Interviewer: What is the target, and where does the binder sit on it?

Designer: It is a DUF1064 domain-containing protein. A 90-residue minibinder lays its strands and loops across a site made mostly of helices and loops. All structures and outcomes here are computed predictions, not measurements.

Interviewer: The target sequence is: MARKKYQISIYEDMTQAEIKVAHFLADQGIWWNFEQPIYVRDDKERPRVWTPDFYLPELGVYIEVCGTDKRDYSYRKKIYEKNKIPVVFIHTYKADKWENYLIKEIGKIHGKRWELIRGL

The starting binder, our first reference, is: MKVRFEWEEKGLGYRVKVYLEDDEGLSMDVFVFKFPDEDKVFMIAVLVSSSGSVYPLEPYREIDSRGLSEEEIKEKVEEKTREIIEELRQ

Predicted structure:
Amino acid sequence: MARKKYQISIYEDMTQAEIKVAHFLADQGIWWNFEQPIYVRDDKERPRVWTPDFYLPELGVYIEVCGTDKRDYSYRKKIYEKNKIPVVFIHTYKADKWENYLIKEIGKIHGKRWELIRGL
Amino acid sequence: MKVRFEWEEKGLGYRVKVYLEDDEGLSMDVFVFKFPDEDKVFMIAVLVSSSGSVYPLEPYREIDSRGLSEEEIKEKVEEKTREIIEELRQ
């Protein structure tokens, strides 16, 4: 299958919130992979395979498109932080400028990486 | 240092291909984001190898765009990009 910025058939597997995110990314010319599996160790050190909603290979970050269950966010955030996986959590239903928020959070991840490189 | 810029419009912003002409193995992609109600332009740079491998770079920059023309914004993006390249080489 030829690689593209997005695949039309893949939208059928997305929620409306995920579709909004994919359209924004495509409009910005940003490659995205939907539900790219990753390896994590959970809070009990058990190996798990998780599928964040998006991976952006050009920017080296993941995106979780959040629903209304805030408890799920807290646990997932803890595990991502433990595993040092750079993830942006976005709430398309809560924030009227979630696009700005997404870009700013990616910028923070990159700034943090830069500080670590320079400190080492 | 010789740097060549290729600009492409993407949404309200730009994608910029940046070629380091004295280093055939490397180029840089600069993502330039604009939002209708923001007085800032955001840029994120990544390094691209000749094999297509992408190395995320830190340099997230914000550019105050108040009162600036599109040409002035582009000039500031190019200026910041040259600063990033200088930082990476030293």

What holds them together?

Designer: Binder F31, F33, F35, F42 and I44 form a nonpolar face against target residues including F24, I30, L59, I103 and I106. Binder G11 makes a backbone hydrogen bond with target D27, and binder R15 a salt bridge with target E58.

Interviewer: What happens with K10Q in a binder loop and F31K on strand 3?

Designer: The variant is predicted to be neutral, so the reference stays. Q10 keeps the old contacts. Position 31 retains target I30 but trades packing on E58 and L59 for a hydrogen bond to the G29 backbone, while binder R15 loses its salt bridge. Gains and losses may cancel.

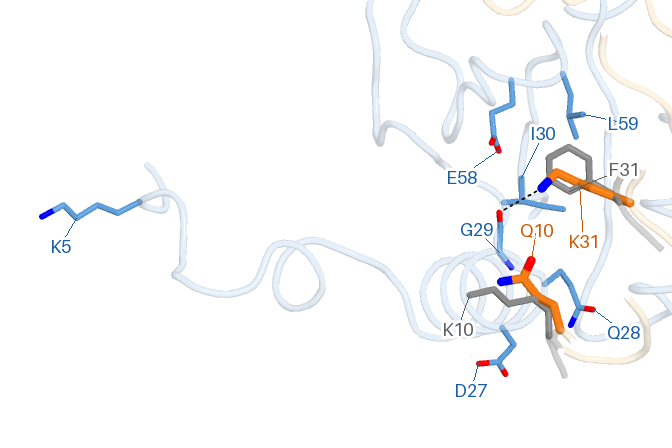
F31K and K10Q near target Q28, G29 and I30, with old side chains gray, new ones orange and target residues blue. Here and below, any dashes link polar atoms that lie close in one sampled model; only those that persist from model to model count as bonds in the text.

Interviewer: And K10I with V54T, on strand 5?

Designer: This too is predicted to be neutral and is not kept. Isoleucine lies against target Q28 and G29 as lysine did, suggesting that contact needs no charge. T54 replaces packing on target E58 with a hydrogen bond to its backbone.

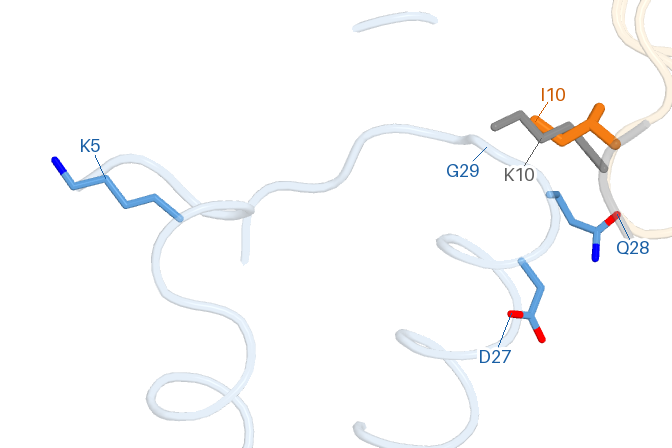
K10I beside target D27, Q28 and G29.

Interviewer: How about F31E with the loop substitution E58H?

Designer: They are predicted to destabilize the complex. Position 31 gives up its packing and brings a negative charge near target E58. That repulsion may outweigh the new contacts of binder H58 with target L59, H110 and the E58 backbone.

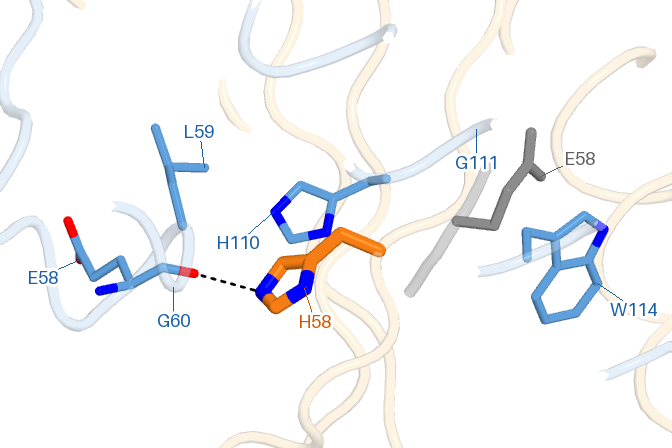
Binder E58H near target E58, L59, H110 and W114.

Interviewer: What of L12V in a loop and A45S on strand 4?

Designer: This variant is predicted to stabilize the complex and becomes the reference. Position 12, previously without a steady contact, gains a backbone hydrogen bond to target Q28; position 45 has no steady contact before or after. Binder P59 and E87 also engage target W114, so the binder may settle differently overall.

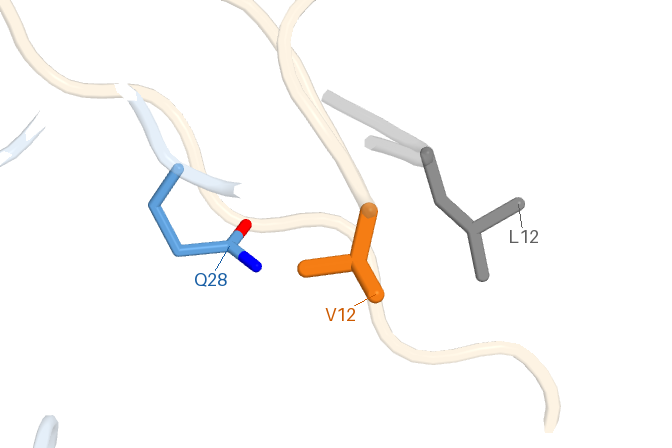
L12V beside target Q28.

Interviewer: Next, the loop substitutions G13A and F35L?

Designer: The pair is predicted to be deleterious. The F35 ring spans target F24, E99, N100 and I103, whereas leucine reaches only N100. A13 rests more firmly on target Q28, but binder G11 and V12 lose their backbone hydrogen bonds.

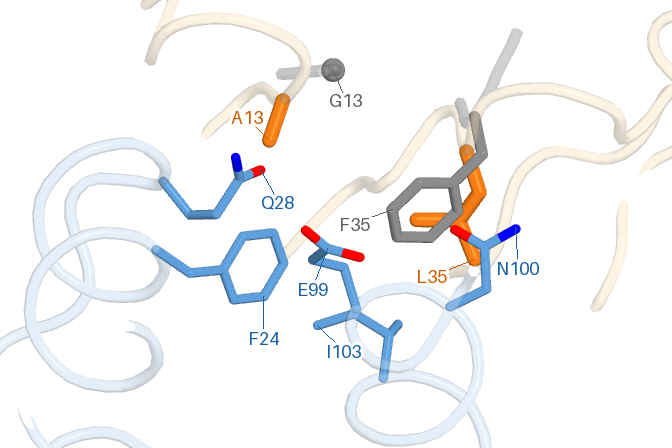
F35L and G13A with target F24, Q28, N100 and I103.

Interviewer: What about F35Y with Y60H, also in a loop?

Designer: They are predicted to destabilize the complex severely. The reference has F35 in its patch and Y60 against target G107, but this variant cannot be placed reliably, so contacts cannot explain the result.

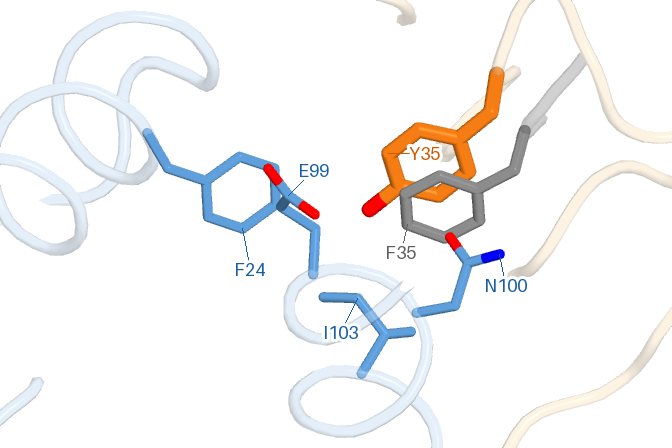
F35Y with target F24, E99, N100 and I103.

Interviewer: And F35A with its loop neighbor D37Q?

Designer: That is predicted to be deleterious. Alanine only grazes target N100, probably leaving the ring's space unfilled. Position 37 loses a faint contact with target K97.

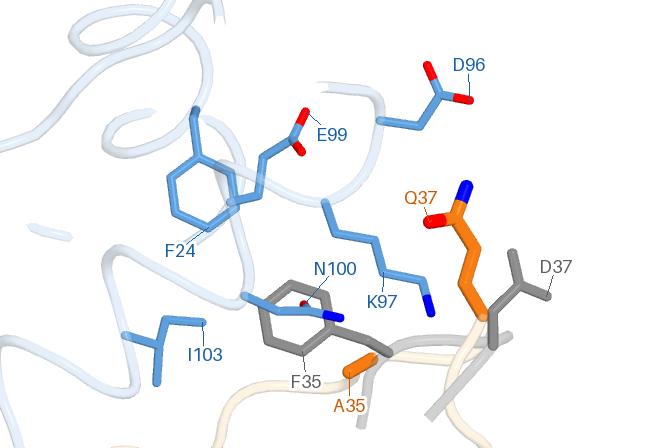
F35A and D37Q near target F24, K97, N100 and I103.

Interviewer: How do F35I and Y60F fare?

Designer: Together they are predicted to destabilize the complex. Isoleucine keeps target N100 and I103 but misses F24 and E99, while F60 still covers target G107. The shorter reach at 35 seems the likelier cause.

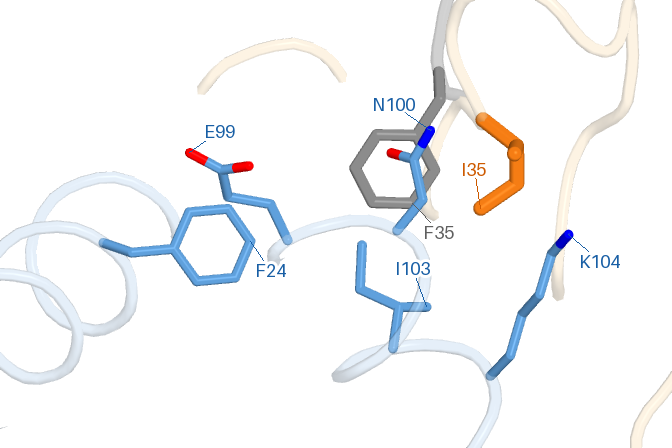
F35I among target F24, E99, N100 and I103.

Interviewer: And F35N with the loop substitution L57V?

Designer: This variant is predicted to be deleterious. Asparagine hydrogen-bonds to target N100, apparently a poor exchange for the ring's broad packing, and binder G11 and V12 again lose their bonds. Position 57 only skims the target either way.

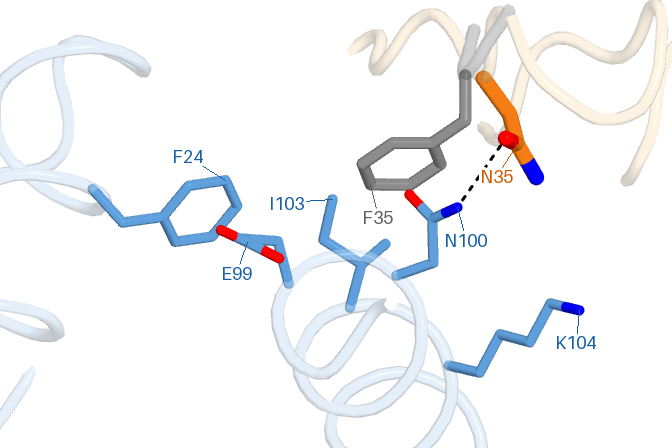
F35N facing target F24, E99, N100 and I103.

Interviewer: What about V12I with F42L, on strand 4?

Designer: The effect is predicted to be neutral, and the reference stands. I12 preserves the backbone bond to target Q28. L42 keeps target K104 while losing I103, so this ring appears replaceable.

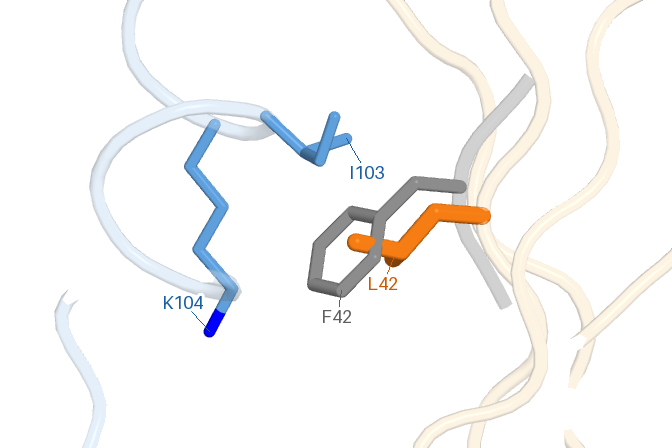
F42L beside target I103 and K104.

Interviewer: Suppose F31K comes with the loop substitution P59A?

Designer: That is predicted to be beneficial, and both carry forward. K31 gives up target L59, keeps I30, bonds to the G29 backbone and forms a salt bridge with E58, taking over both polar roles from binder R15. Lysine suits such a spot, having a nonpolar stem and a charged tip. A59 lies on target W114 as proline did, now joined by binder L57. Since F31K also appears in a neutral variant, context probably matters.

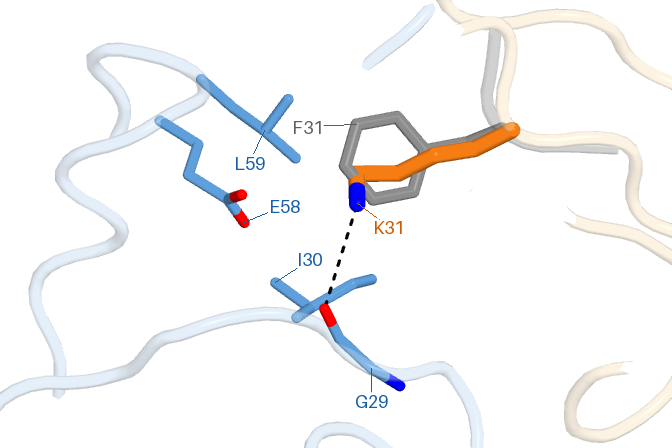
F31K with target G29, I30, E58 and L59.

Interviewer: Then binder E58A, with A59P restoring the proline?

Designer: These are predicted to stabilize the complex, giving a new reference. Binder E58 had packed against target H110 and R113, with a salt bridge to the latter; alanine merely brushes H110 and W114. However, binder P56 gains a backbone hydrogen bond to target R113, and L57 shifts from target W114 to R113 and I117, while position 59 stays on W114. A better seated loop may repay the lost salt bridges, which include that of binder K31.

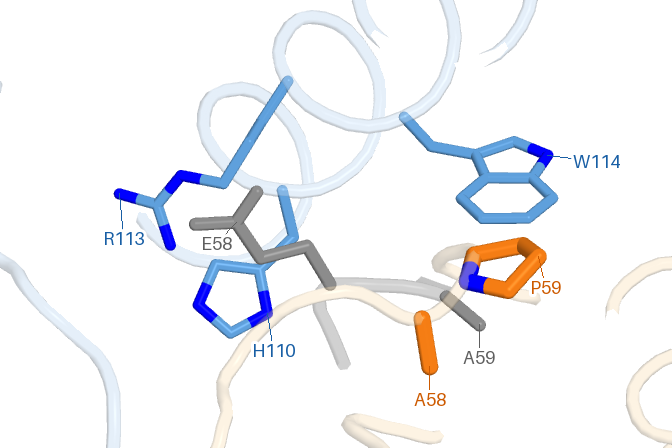
E58A and A59P near target H110, R113 and W114.

Interviewer: What follows from A58F with E87D, in the binder's helix?

Designer: They are predicted to be strongly deleterious. F58 packs against target W114, while position 87 loses its hydrogen bond to W114 and makes a backbone one with target R118. Bulk at 58 or the shorter acid could be responsible; the contacts leave it open.

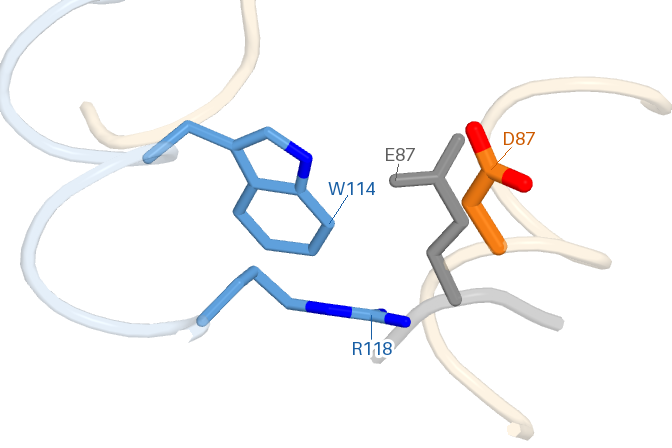
E87D with target W114 and R118.

Interviewer: And I44V with V46I, both on strand 4?

Designer: This variant is predicted to destabilize the complex greatly. I44 rests on target I106, whereas valine only grazes it and its neighbors. I46 gains firmer contact with target E58, but a carbon added there apparently cannot replace one removed from the nonpolar center.

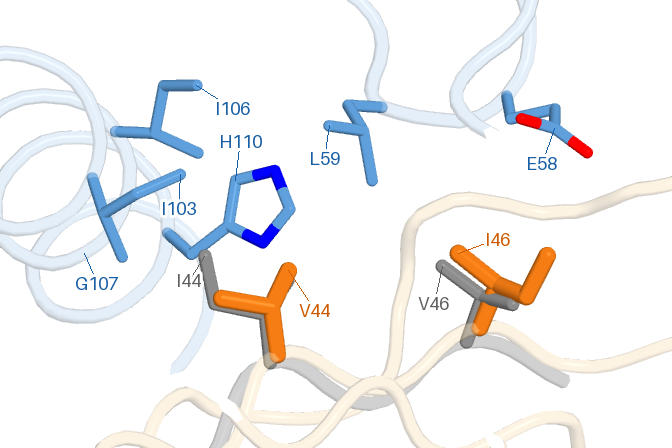
I44V and V46I near target E58, L59, I103 and I106.

Interviewer: How about S45R with Q90S, at the binder's C terminus?

Designer: The combination is predicted to be highly deleterious. Q90 packs against and hydrogen-bonds to target R118, and the shorter serine does neither. R45 loses a faint contact with target H110 and finds no steady partner. Binder K31 and E87 lose hydrogen bonds too, suggesting a wider disturbance.

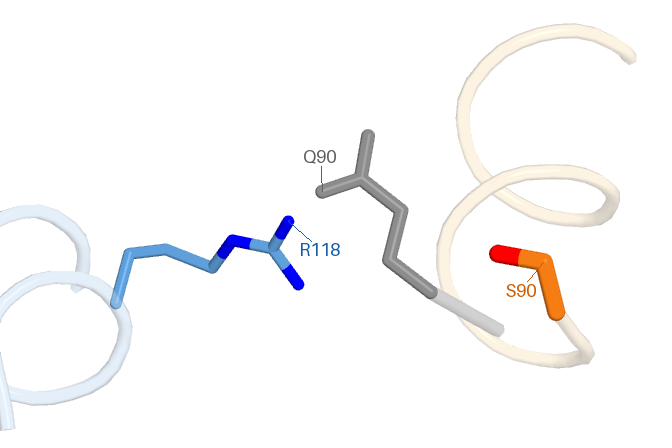
Q90S beside target R118.

Interviewer: What do K10Y and F35I do together?

Designer: They are predicted to destabilize the complex sharply. Y10 adds target G29 to its contact with Q28, but I35 retains only N100 of the ring's partners. The backbone bonds of binder G11 and V12 also disappear.

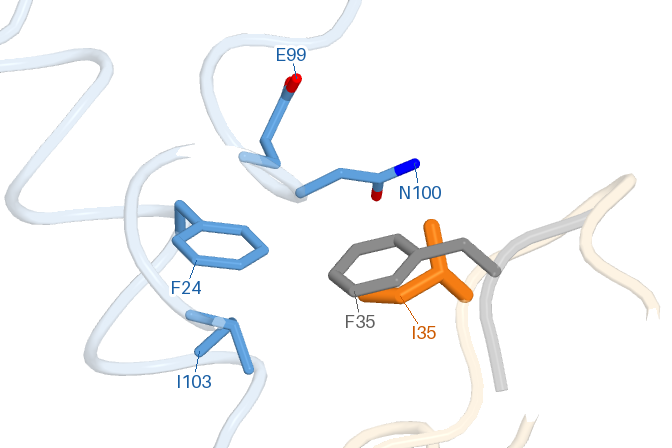
F35I with target F24, E99, N100 and I103.

Interviewer: And K31Q with E87A?

Designer: This pair is predicted to be neutral and is not adopted. Q31 leaves target G29 and I30 to bond with the Q28 backbone, and binder R15 picks up G29. A87 packs on target W114 in place of a hydrogen bond, so that bond looks dispensable.

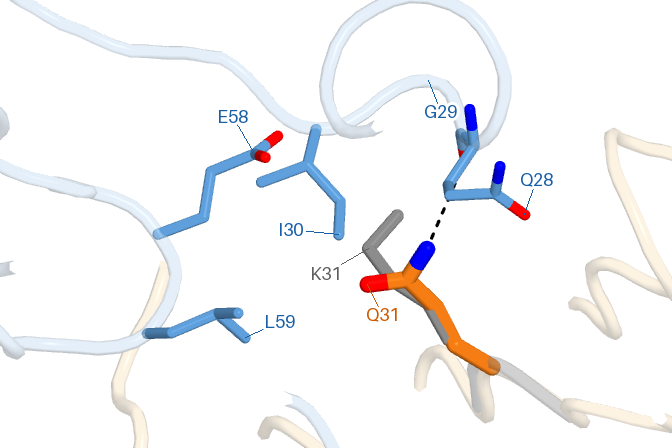
K31Q near target Q28, G29 and I30.

Interviewer: What if V12L and A58E restore two starting residues?

Designer: That is predicted to be strongly deleterious. L12 keeps the backbone bond to target Q28, and binder E58 bonds to and packs on target H110, which alanine only brushed. Binder D29 approaches the like-charged target E58, though binder K31 regains its salt bridge there. These contacts do not readily explain so large a loss.

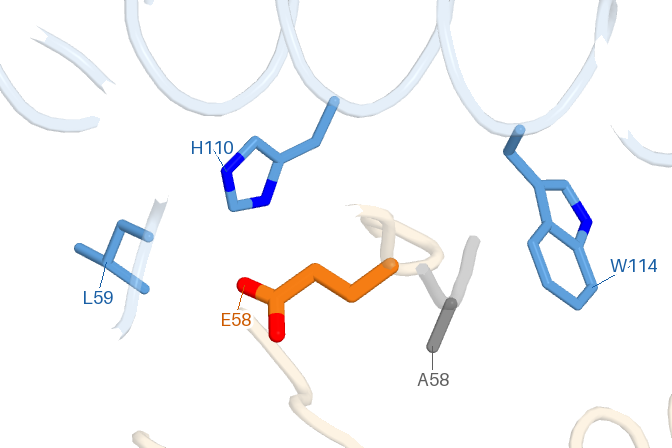
A58E with target L59, H110 and W114.

Interviewer: And K31R with L57I?

Designer: The variant is predicted to be neutral, leaving the reference unchanged. Arginine keeps lysine's contacts and adds a salt bridge with target E58. Perhaps offsetting that, I57 holds target I117 but loses R113, and binder Q90 loses its hydrogen bond to target R118.

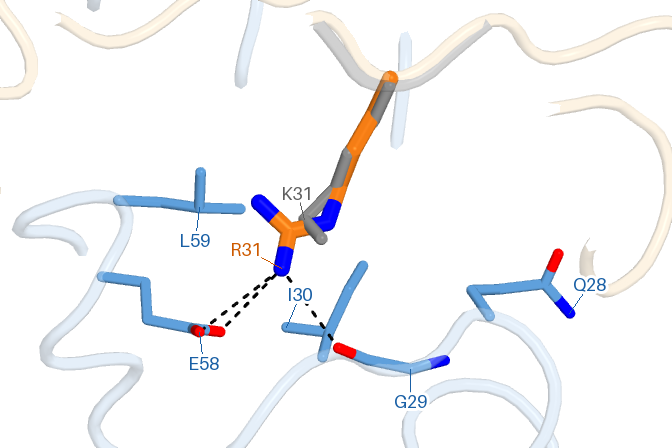
K31R beside target G29, I30 and E58.

Interviewer: Which design comes out best overall?

Designer: The one carrying L12V, F31K, A45S and E58A. It is predicted to form a far more stable complex than the starting binder, with a confidently modelled interface. Its sequence is: MKVRFEWEEKGVGYRVKVYLEDDEGLSMDVKVFKFPDEDKVFMISVLVSSSGSVYPLAPYREIDSRGLSEEEIKEKVEEKTREIIEELRQ

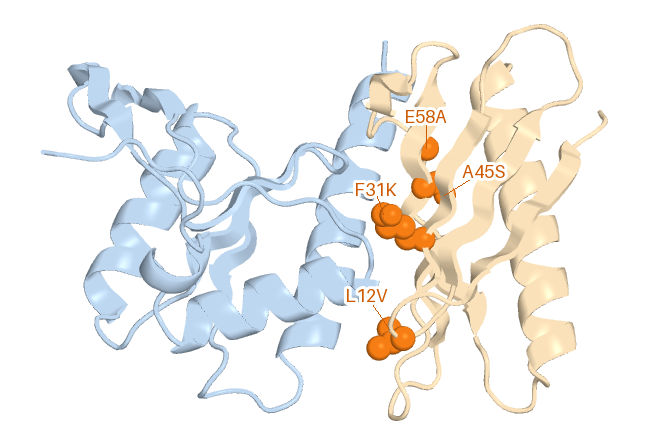
The final complex, with the target pale blue, the binder pale orange and side chains that differ from the start as orange spheres.

Interviewer: So what does this target want from a binder?

Designer: The predictions favor a well-filled nonpolar center: binder F35 against target F24, E99, N100 and I103, binder F33 against I30 and I103, and binder I44 against I106. Every variant replacing F35 fares worse, although substitutions come in pairs, so individual roles remain inferences, and F33 is never varied.

Around that center, they favor backbone hydrogen bonds from binder G11 and V12 to target D27 and Q28, with isoleucine also tolerated at 12. Position 31 suits a long hydrogen-bond donor such as lysine, arginine or glutamine. Along the target helix from R113 to R118, they favor a small alanine at binder 58, nonpolar neighbors at 56, 57 and 59, and a glutamine at 90 that reaches R118. Binder positions 10, 42, 54 and 87 accept some variety.

They disfavor an acid at binder 31 near target E58, glutamate or phenylalanine in place of A58, the pairs that shorten I44 or Q90 while enlarging 46 or 45, and any departure from phenylalanine at 35.